Reading substitutions in a minibinder against a DUF4296 protein

The target is a DUF4296 domain-containing protein from Sphingobacteriaceae: MRFYKILFSLLLMFLIACHREAAPDNLIEEDQFVPLLVDIHLADGYLSTGSQMPDSLSYRGNGLYAAIFKKHHVDSVQFKKSYQYYSVHLEQMGQIYKAVTERLTAKNDSLTKIQNALAIKKSKHVTDSLAKVAKINAAKIDSARKKSLKRDSTTKPKKAVVKKASKNIVDHK

The starting binder has 78 residues: SSESEFESFLYLLERIDDNDDDDDDDIEDFLEGNLKYNKKILKVMEKFLGSKSPSEKKKILKEIAKKPFPIFFFDDND

Backbone model:
Amino acid sequence: MRFYKILFSLLLMFLIACHREAAPDNLIEEDQFVPLLVDIHLADGYLSTGSQMPDSLSYRGNGLYAAIFKKHHVDSVQFKKSYQYYSVHLEQMGQIYKAVTERLTAKNDSLTKIQNALAIKKSKHVTDSLAKVAKINAAKIDSARKKSLKRDSTTKPKKAVVKKASKNIVDHK
Amino acid sequence: SSESEFESFLYLLERIDDNDDDDDDDIEDFLEGNLKYNKKILKVMEKFLGSKSPSEKKKILKEIAKKPFPIFFFDDND
Repeated sequence: MRFYKILFSLLLMFLIACHREAAPDNLIEEDQFVPLLVDIHLADGYLSTGSQMPDSLSYRGNGLYAAIFKKHHVDSVQFKKSYQYYSVHLEQMGQIYKAVTERLTAKNDSLTKIQNALAIKKSKHVTDSLAKVAKINAAKIDSARKKSLKRDSTTKPKKAVVKKASKNIVDHK
Repeated sequence: SSESEFESFLYLLERIDDNDDDDDDDIEDFLEGNLKYNKKILKVMEKFLGSKSPSEKKKILKEIAKKPFPIFFFDDND
């Protein structure tokens, strides 16, 4: 009874020890792997916006991922082996992807803010264009009256738009 | 050129991080495509994190890693 239990325990320890020796050389540590994966997934999103023709996508994608690996000072073999390692060490991969999802969520919130700001800018451009036309028409009436009464100035009346007064000289460059 | 593509990607990432509101159609197309893709991949990642089955988690990881074309670090011929 005890000999059998001791033998079984030694066998389990032996199996556990063998299983834990499988880390690759050059394993990308979790703290380094997180920002690398974030960049890779952002690149996937970038690639979704251009040509989806297979040759174009393969060319753009392989070039983009190679540059990301260079940025992170890793190579593609090292990345593949590290990904395979974590794919069978699911507790560690869970910690990695928890951090990745947090960072991607923050990036997505930033993208949404930019998208909303651009939508507001487009609406403002329409409103400003309408106001500009109204000011030009008023200035035409006032300029015609001034030319009939006063001829000495080579300086034309500028647009007296209060909203544009802050940097008049810079705005014309 | 792969370097030109990477420079374009870095430029767009910098605009994302700075929250700049510059006015280009290129940035609008990038935003729409990225938002749609990121929303999709985040759902798959949340599915991975929420799964209790190791075999299901491994299957979901293959989905996360899958690319729309063959690439030199995700070749799964074996």

The site is broad and largely helical. Binder helix 1 lays Phe6 and Phe9 across target Leu42, Tyr46, Leu64 and Ile68. Helix 2 runs along the target from Lys122 to Met93, also passing His41 and Gly45. Helix 3 meets target Tyr83, Leu90 and Tyr97, and a phenylalanine-rich tail reaches target Tyr65 and Phe79. All structures and binding effects here are computed, not measured in a laboratory. Each design is compared with its parent, the best design so far.

Gly33 to Met, in binder helix 2, is predicted to be neutral. The glycine backbone hydrogen-bonds to target Ser48, whereas methionine lacks that bond and rests against Thr49. The gain and loss may cancel, and the starting binder remains the parent.

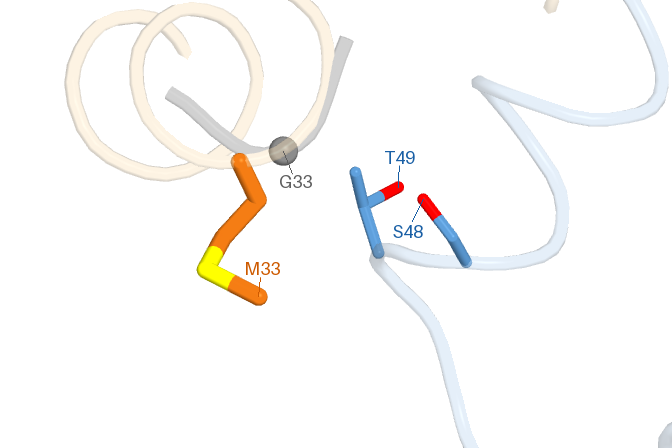
Binder Gly33 to Met, with the old residue gray, the new one orange, and target Ser48 and Thr49 blue. Each close-up shows one of several predicted models, with close polar atoms joined by dashes; some don't hold up in repeat predictions, and the text doesn't count them.

Ala65 to Trp in helix 3, with Phe72 to Ser in the tail, leaves predicted binding about the same. Tryptophan keeps target Tyr83 and reaches Ile40 and Phe79. Serine exchanges packing against target Asn62, Ala66 and Ser76 for hydrogen bonding to Asn62. Nonpolar contact gained in one place may be offset in the other, and neither substitution is kept.

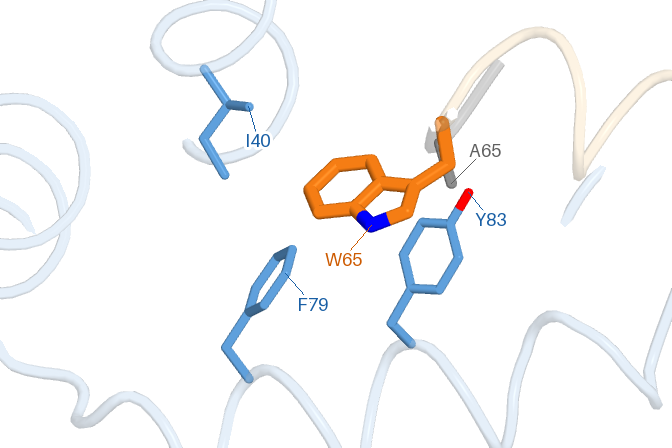
Binder Ala65 to Trp, beside target Ile40, Phe79 and Tyr83.

Met45 to Phe, in helix 2, ties with the parent by the score. Methionine touches target His41, Tyr97, Val100, Thr101 and Leu104, while the more rigid ring misses the last two. Aromatic bulk brings no evident advantage and is set aside.

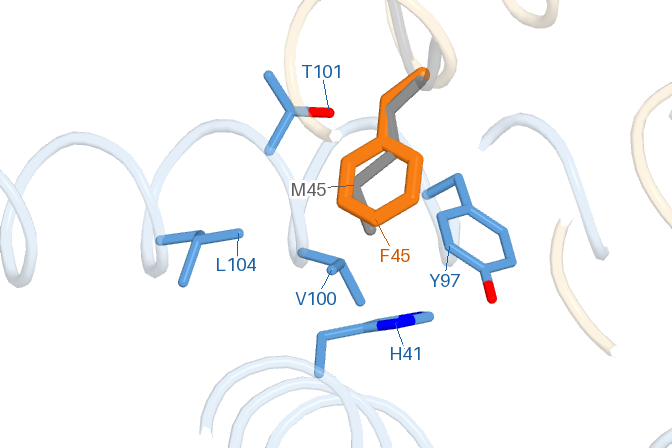
Binder Met45 to Phe, among target His41, Tyr97, Val100, Thr101 and Leu104.

Phe73 to Val and Phe74 to Leu, in the tail, are together predicted to be neutral. The rings cover target Tyr65, Phe69, Ser76, Phe79 and Tyr83, but valine finds no lasting partner and leucine only grazes Lys80. The pair is not kept, though tolerating such a loss suggests that these rings contribute little.

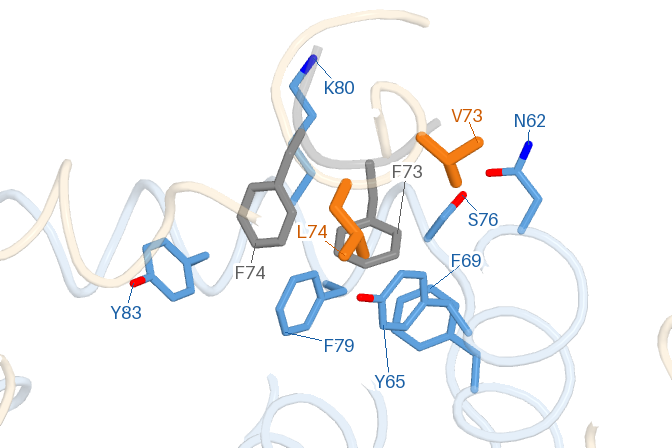
Binder Phe73 to Val and Phe74 to Leu, near target Tyr65, Phe69, Phe79, Lys80 and Tyr83.

With Met45 to Glu, the design is expected to bind about as well as its parent. Glutamate loses target Val100 and Leu104 but hydrogen-bonds to His41 and still lies against Tyr97 and Thr101. The new bond may offset the cost of placing a charge among nonpolar residues. Methionine stays.

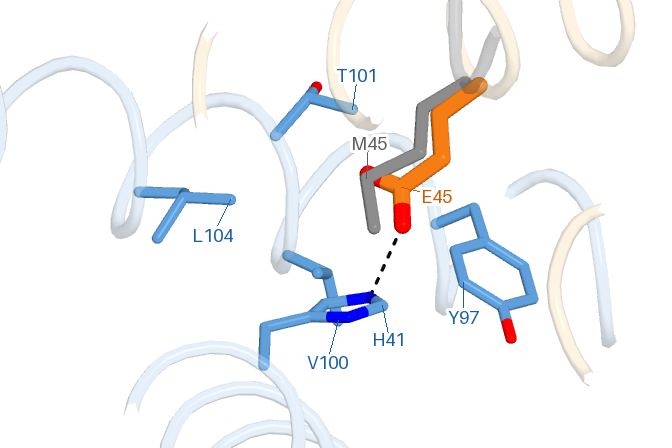
Binder Met45 to Glu, among target His41, Tyr97, Val100, Thr101 and Leu104.

Asp75 to Phe, in the tail, has no clear predicted effect and is dropped. Both side chains merely brush target Lys80, so the ring apparently finds no surface to bury.

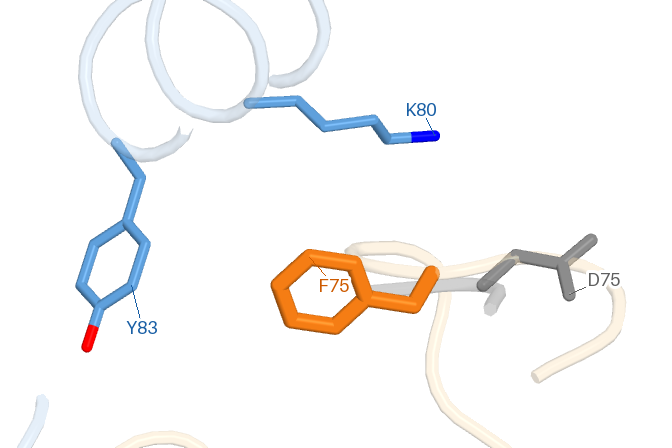
Binder Asp75 to Phe, near target Lys80 and Tyr83.

Ser2 to Ile, at the start of helix 1, is level with the parent by the score. Contact simply shifts from target Gly63 to Tyr59, suggesting a tolerant edge position. Serine is retained.

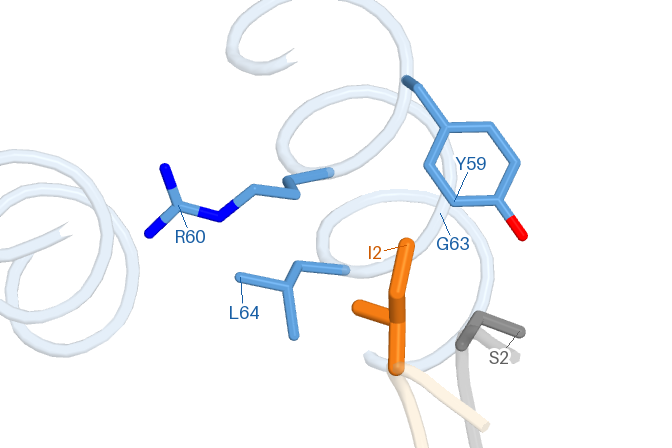
Binder Ser2 to Ile near target Tyr59, Arg60, Gly63 and Leu64, with the old binder overlaid on the new pose.

Leu31 to Arg with Met45 to Ile, both in helix 2, is predicted to improve binding, and this design becomes the parent. Arginine, which has a long aliphatic stem, keeps target Leu111 and Ile114 but loses Gln115. Isoleucine retains only target Tyr97 from methionine's broad footprint. Elsewhere, binder Ser8, Asn34 and Asn38 gain packing against target Tyr46, Leu42 and Asn108, respectively. The local losses do not explain the gain. The helices may sit better overall, but neither substitution can be credited alone.

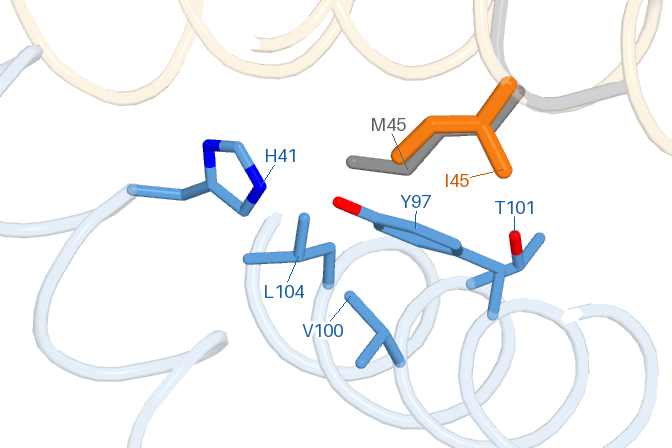
Binder Met45 to Ile, among target His41, Tyr97, Val100, Thr101 and Leu104.

Asn34 to Phe, in helix 2, is expected to give a stronger binder and is carried forward. Asparagine already lies against target Leu42 and Gly45, and phenylalanine keeps both while reaching Leu111. Glycine leaves room for a ring, and leucine side chains offer an amide no hydrogen bonds. The ring therefore probably suits this nonpolar patch better, bridging two stretches of target helix. Binder Ser8 also gains a hydrogen bond to target Tyr46.

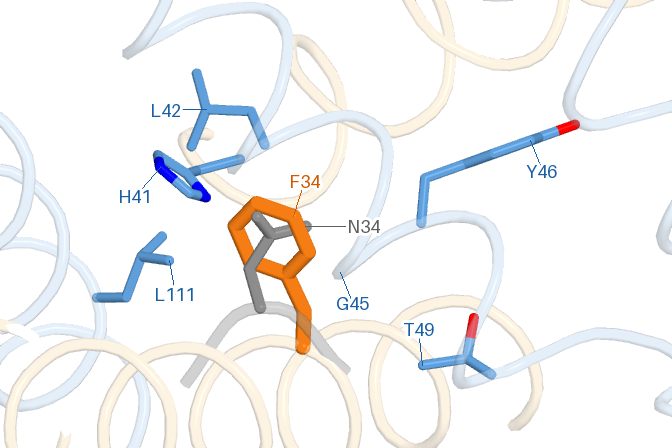
Binder Asn34 to Phe, with target residues including Leu42, Gly45, Tyr46 and Leu111.

Phe6 to Tyr in helix 1, with Phe30 to Lys in helix 2, is predicted to be neutral against this new parent. Tyrosine preserves packing with target Leu64, Ala67 and Ile68 but loses Lys71. Lysine leaves target Tyr46 and adds a hydrogen bond to the backbone of Thr49. These trades may balance, and neither is adopted.

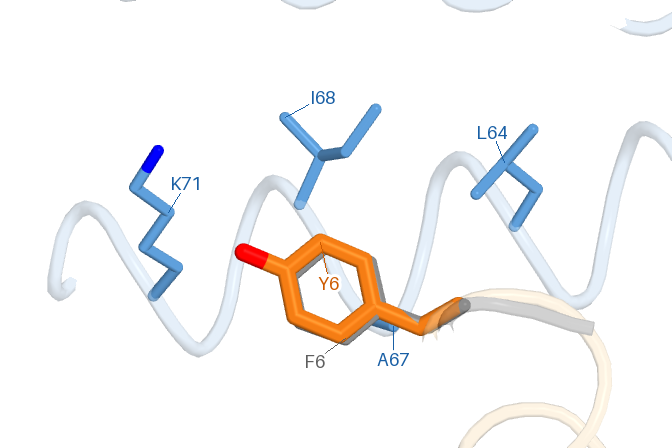
Binder Phe6 to Tyr, beside target Leu64, Ala67, Ile68 and Lys71.

Ile16 to Val in helix 1, with Leu61 to Tyr in helix 3, is predicted to impair binding severely and is discarded. The shorter valine touches target Ile114 instead of Leu111. Tyrosine keeps target Ser87 and Met93 and leans on Tyr83, bonding to its backbone, but loses Tyr97. Helix 1 also loses packing with target Arg60 and Ala67, along with the hydrogen bond from binder Ser8. A larger, more polar residue at 61 may shift the binder, though the valine could equally be responsible.

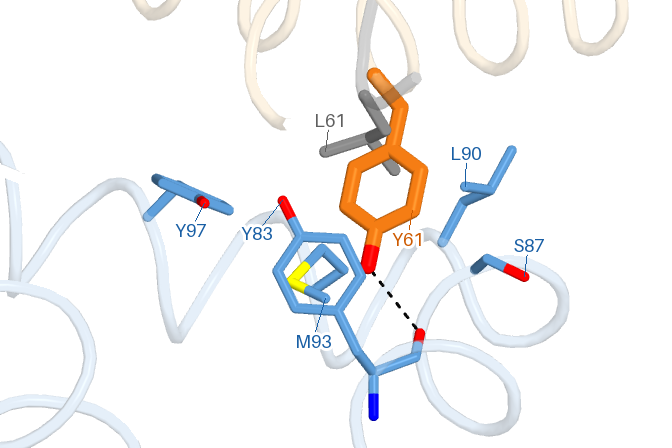
Binder Leu61 to Tyr, among target Tyr83, Ser87, Leu90, Met93 and Tyr97.

Binder Leu42 to Ile, in helix 2, makes little difference to the score. Isoleucine keeps target Leu104 and trades Thr101 for Thr105 and Asn108, farther along the same helix. Either aliphatic shape seems to fit, and leucine stays.

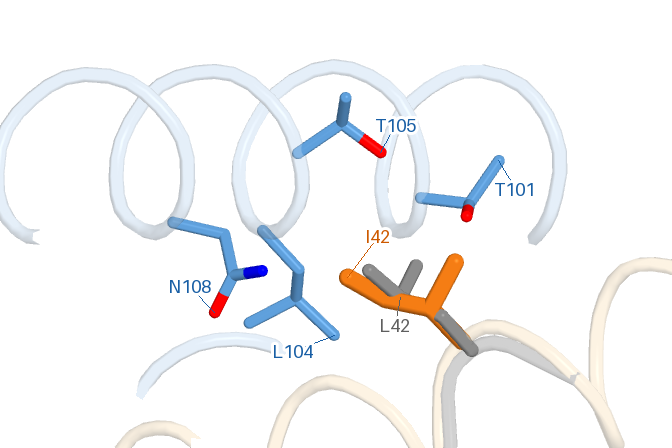
Binder Leu42 to Ile, beside target Thr101, Leu104, Thr105 and Asn108.

Ile71 to Leu, in the tail, is predicted to be neutral and is not kept. Isoleucine touches target Tyr65, while leucine has no consistent partner, again suggesting a dispensable tail contact.

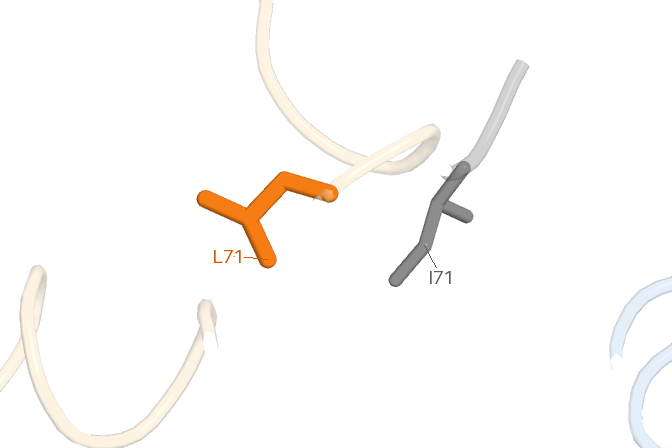
Binder Ile71 to Leu, with the old binder overlaid on the new pose and no target residue near enough to draw.

Leu35 to Ile in helix 2, combined with Ile71 to Leu, is expected to bind much like the parent. Position 35 still sits against target Asn108 and Leu111, adding a backbone hydrogen bond to Asn108, and here Leu71 does reach target Tyr65. The chemistry changes little, and the parent stands.

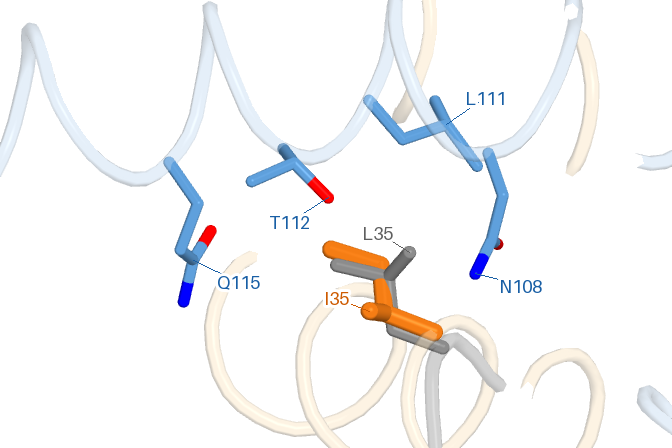
Binder Leu35 to Ile, beside target Asn108, Leu111, Thr112 and Gln115.

Pro68 to Ser with Phe69 to Arg, in the tail, leaves predicted binding essentially unchanged. Proline has no stable contact, whereas serine hydrogen-bonds to target Asp44. Arginine only skims target Leu57 and Tyr65, where phenylalanine lies firmly against Tyr65. A polar gain may balance lost packing, and neither substitution is kept.

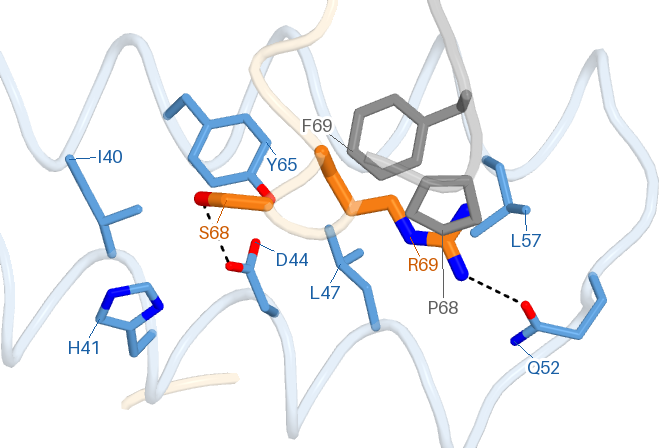
Binder Pro68 to Ser and Phe69 to Arg near target His41, Asp44, Leu57 and Tyr65, with the old binder overlaid on the new pose.

Leu35 to Ile with Pro68 to Ser is predicted to be neutral. Isoleucine again adds its backbone bond to target Asn108, and serine bonds to target His41 and Asp44. The added bonds bring no clear benefit, perhaps because they only replace bonds to water, so the parent is retained.

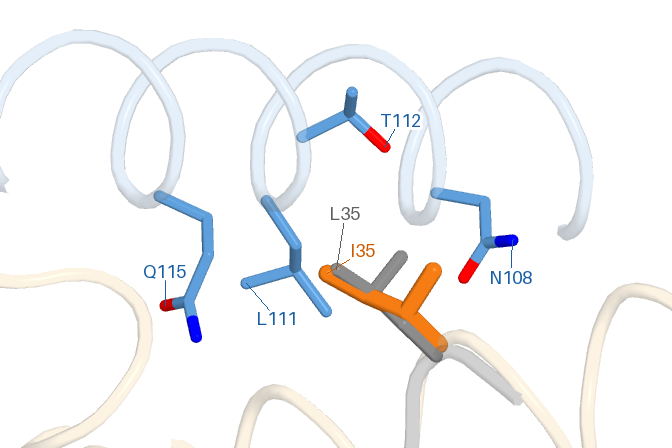
Binder Leu35 to Ile, with target Asn108, Leu111, Thr112 and Gln115.

The best design overall carries Leu31 to Arg, Asn34 to Phe and Met45 to Ile. It is far superior to the start by the score, and its interface is predicted with confidence.

Its sequence is: SSESEFESFLYLLERIDDNDDDDDDDIEDFREGFLKYNKKILKVIEKFLGSKSPSEKKKILKEIAKKPFPIFFFDDND

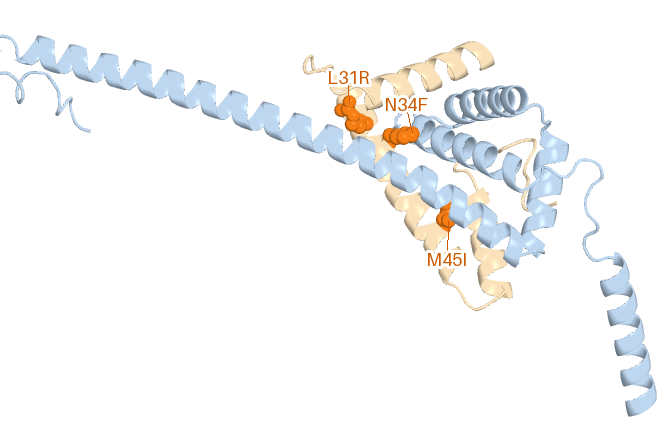
The final complex, with the target pale blue, the binder pale orange and the substituted side chains as orange spheres.

The predictions favor a binder that covers this target's nonpolar patches from its helices. The clearest preference is phenylalanine over asparagine at binder position 34, spanning target Leu42, Gly45 and Leu111. Arg31 and Ile45 are favored as a pair, while phenylalanine or glutamate at 45 adds nothing over methionine. Positions 35 and 42 accept leucine or isoleucine. Binder Phe9 against target Tyr46, and Phe48 and Leu49 against target Tyr97, also carry the modelled interface, although they are never varied.

The combination to avoid is valine at 16 with tyrosine at 61, so the safer choice keeps binder Ile16 on target Leu111 and binder Leu61 on target Met93 and Tyr97. The predictions give little reward for added rings or hydrogen bonds in the tail, and favor a well-fitted hydrophobic side chain between the target's helices.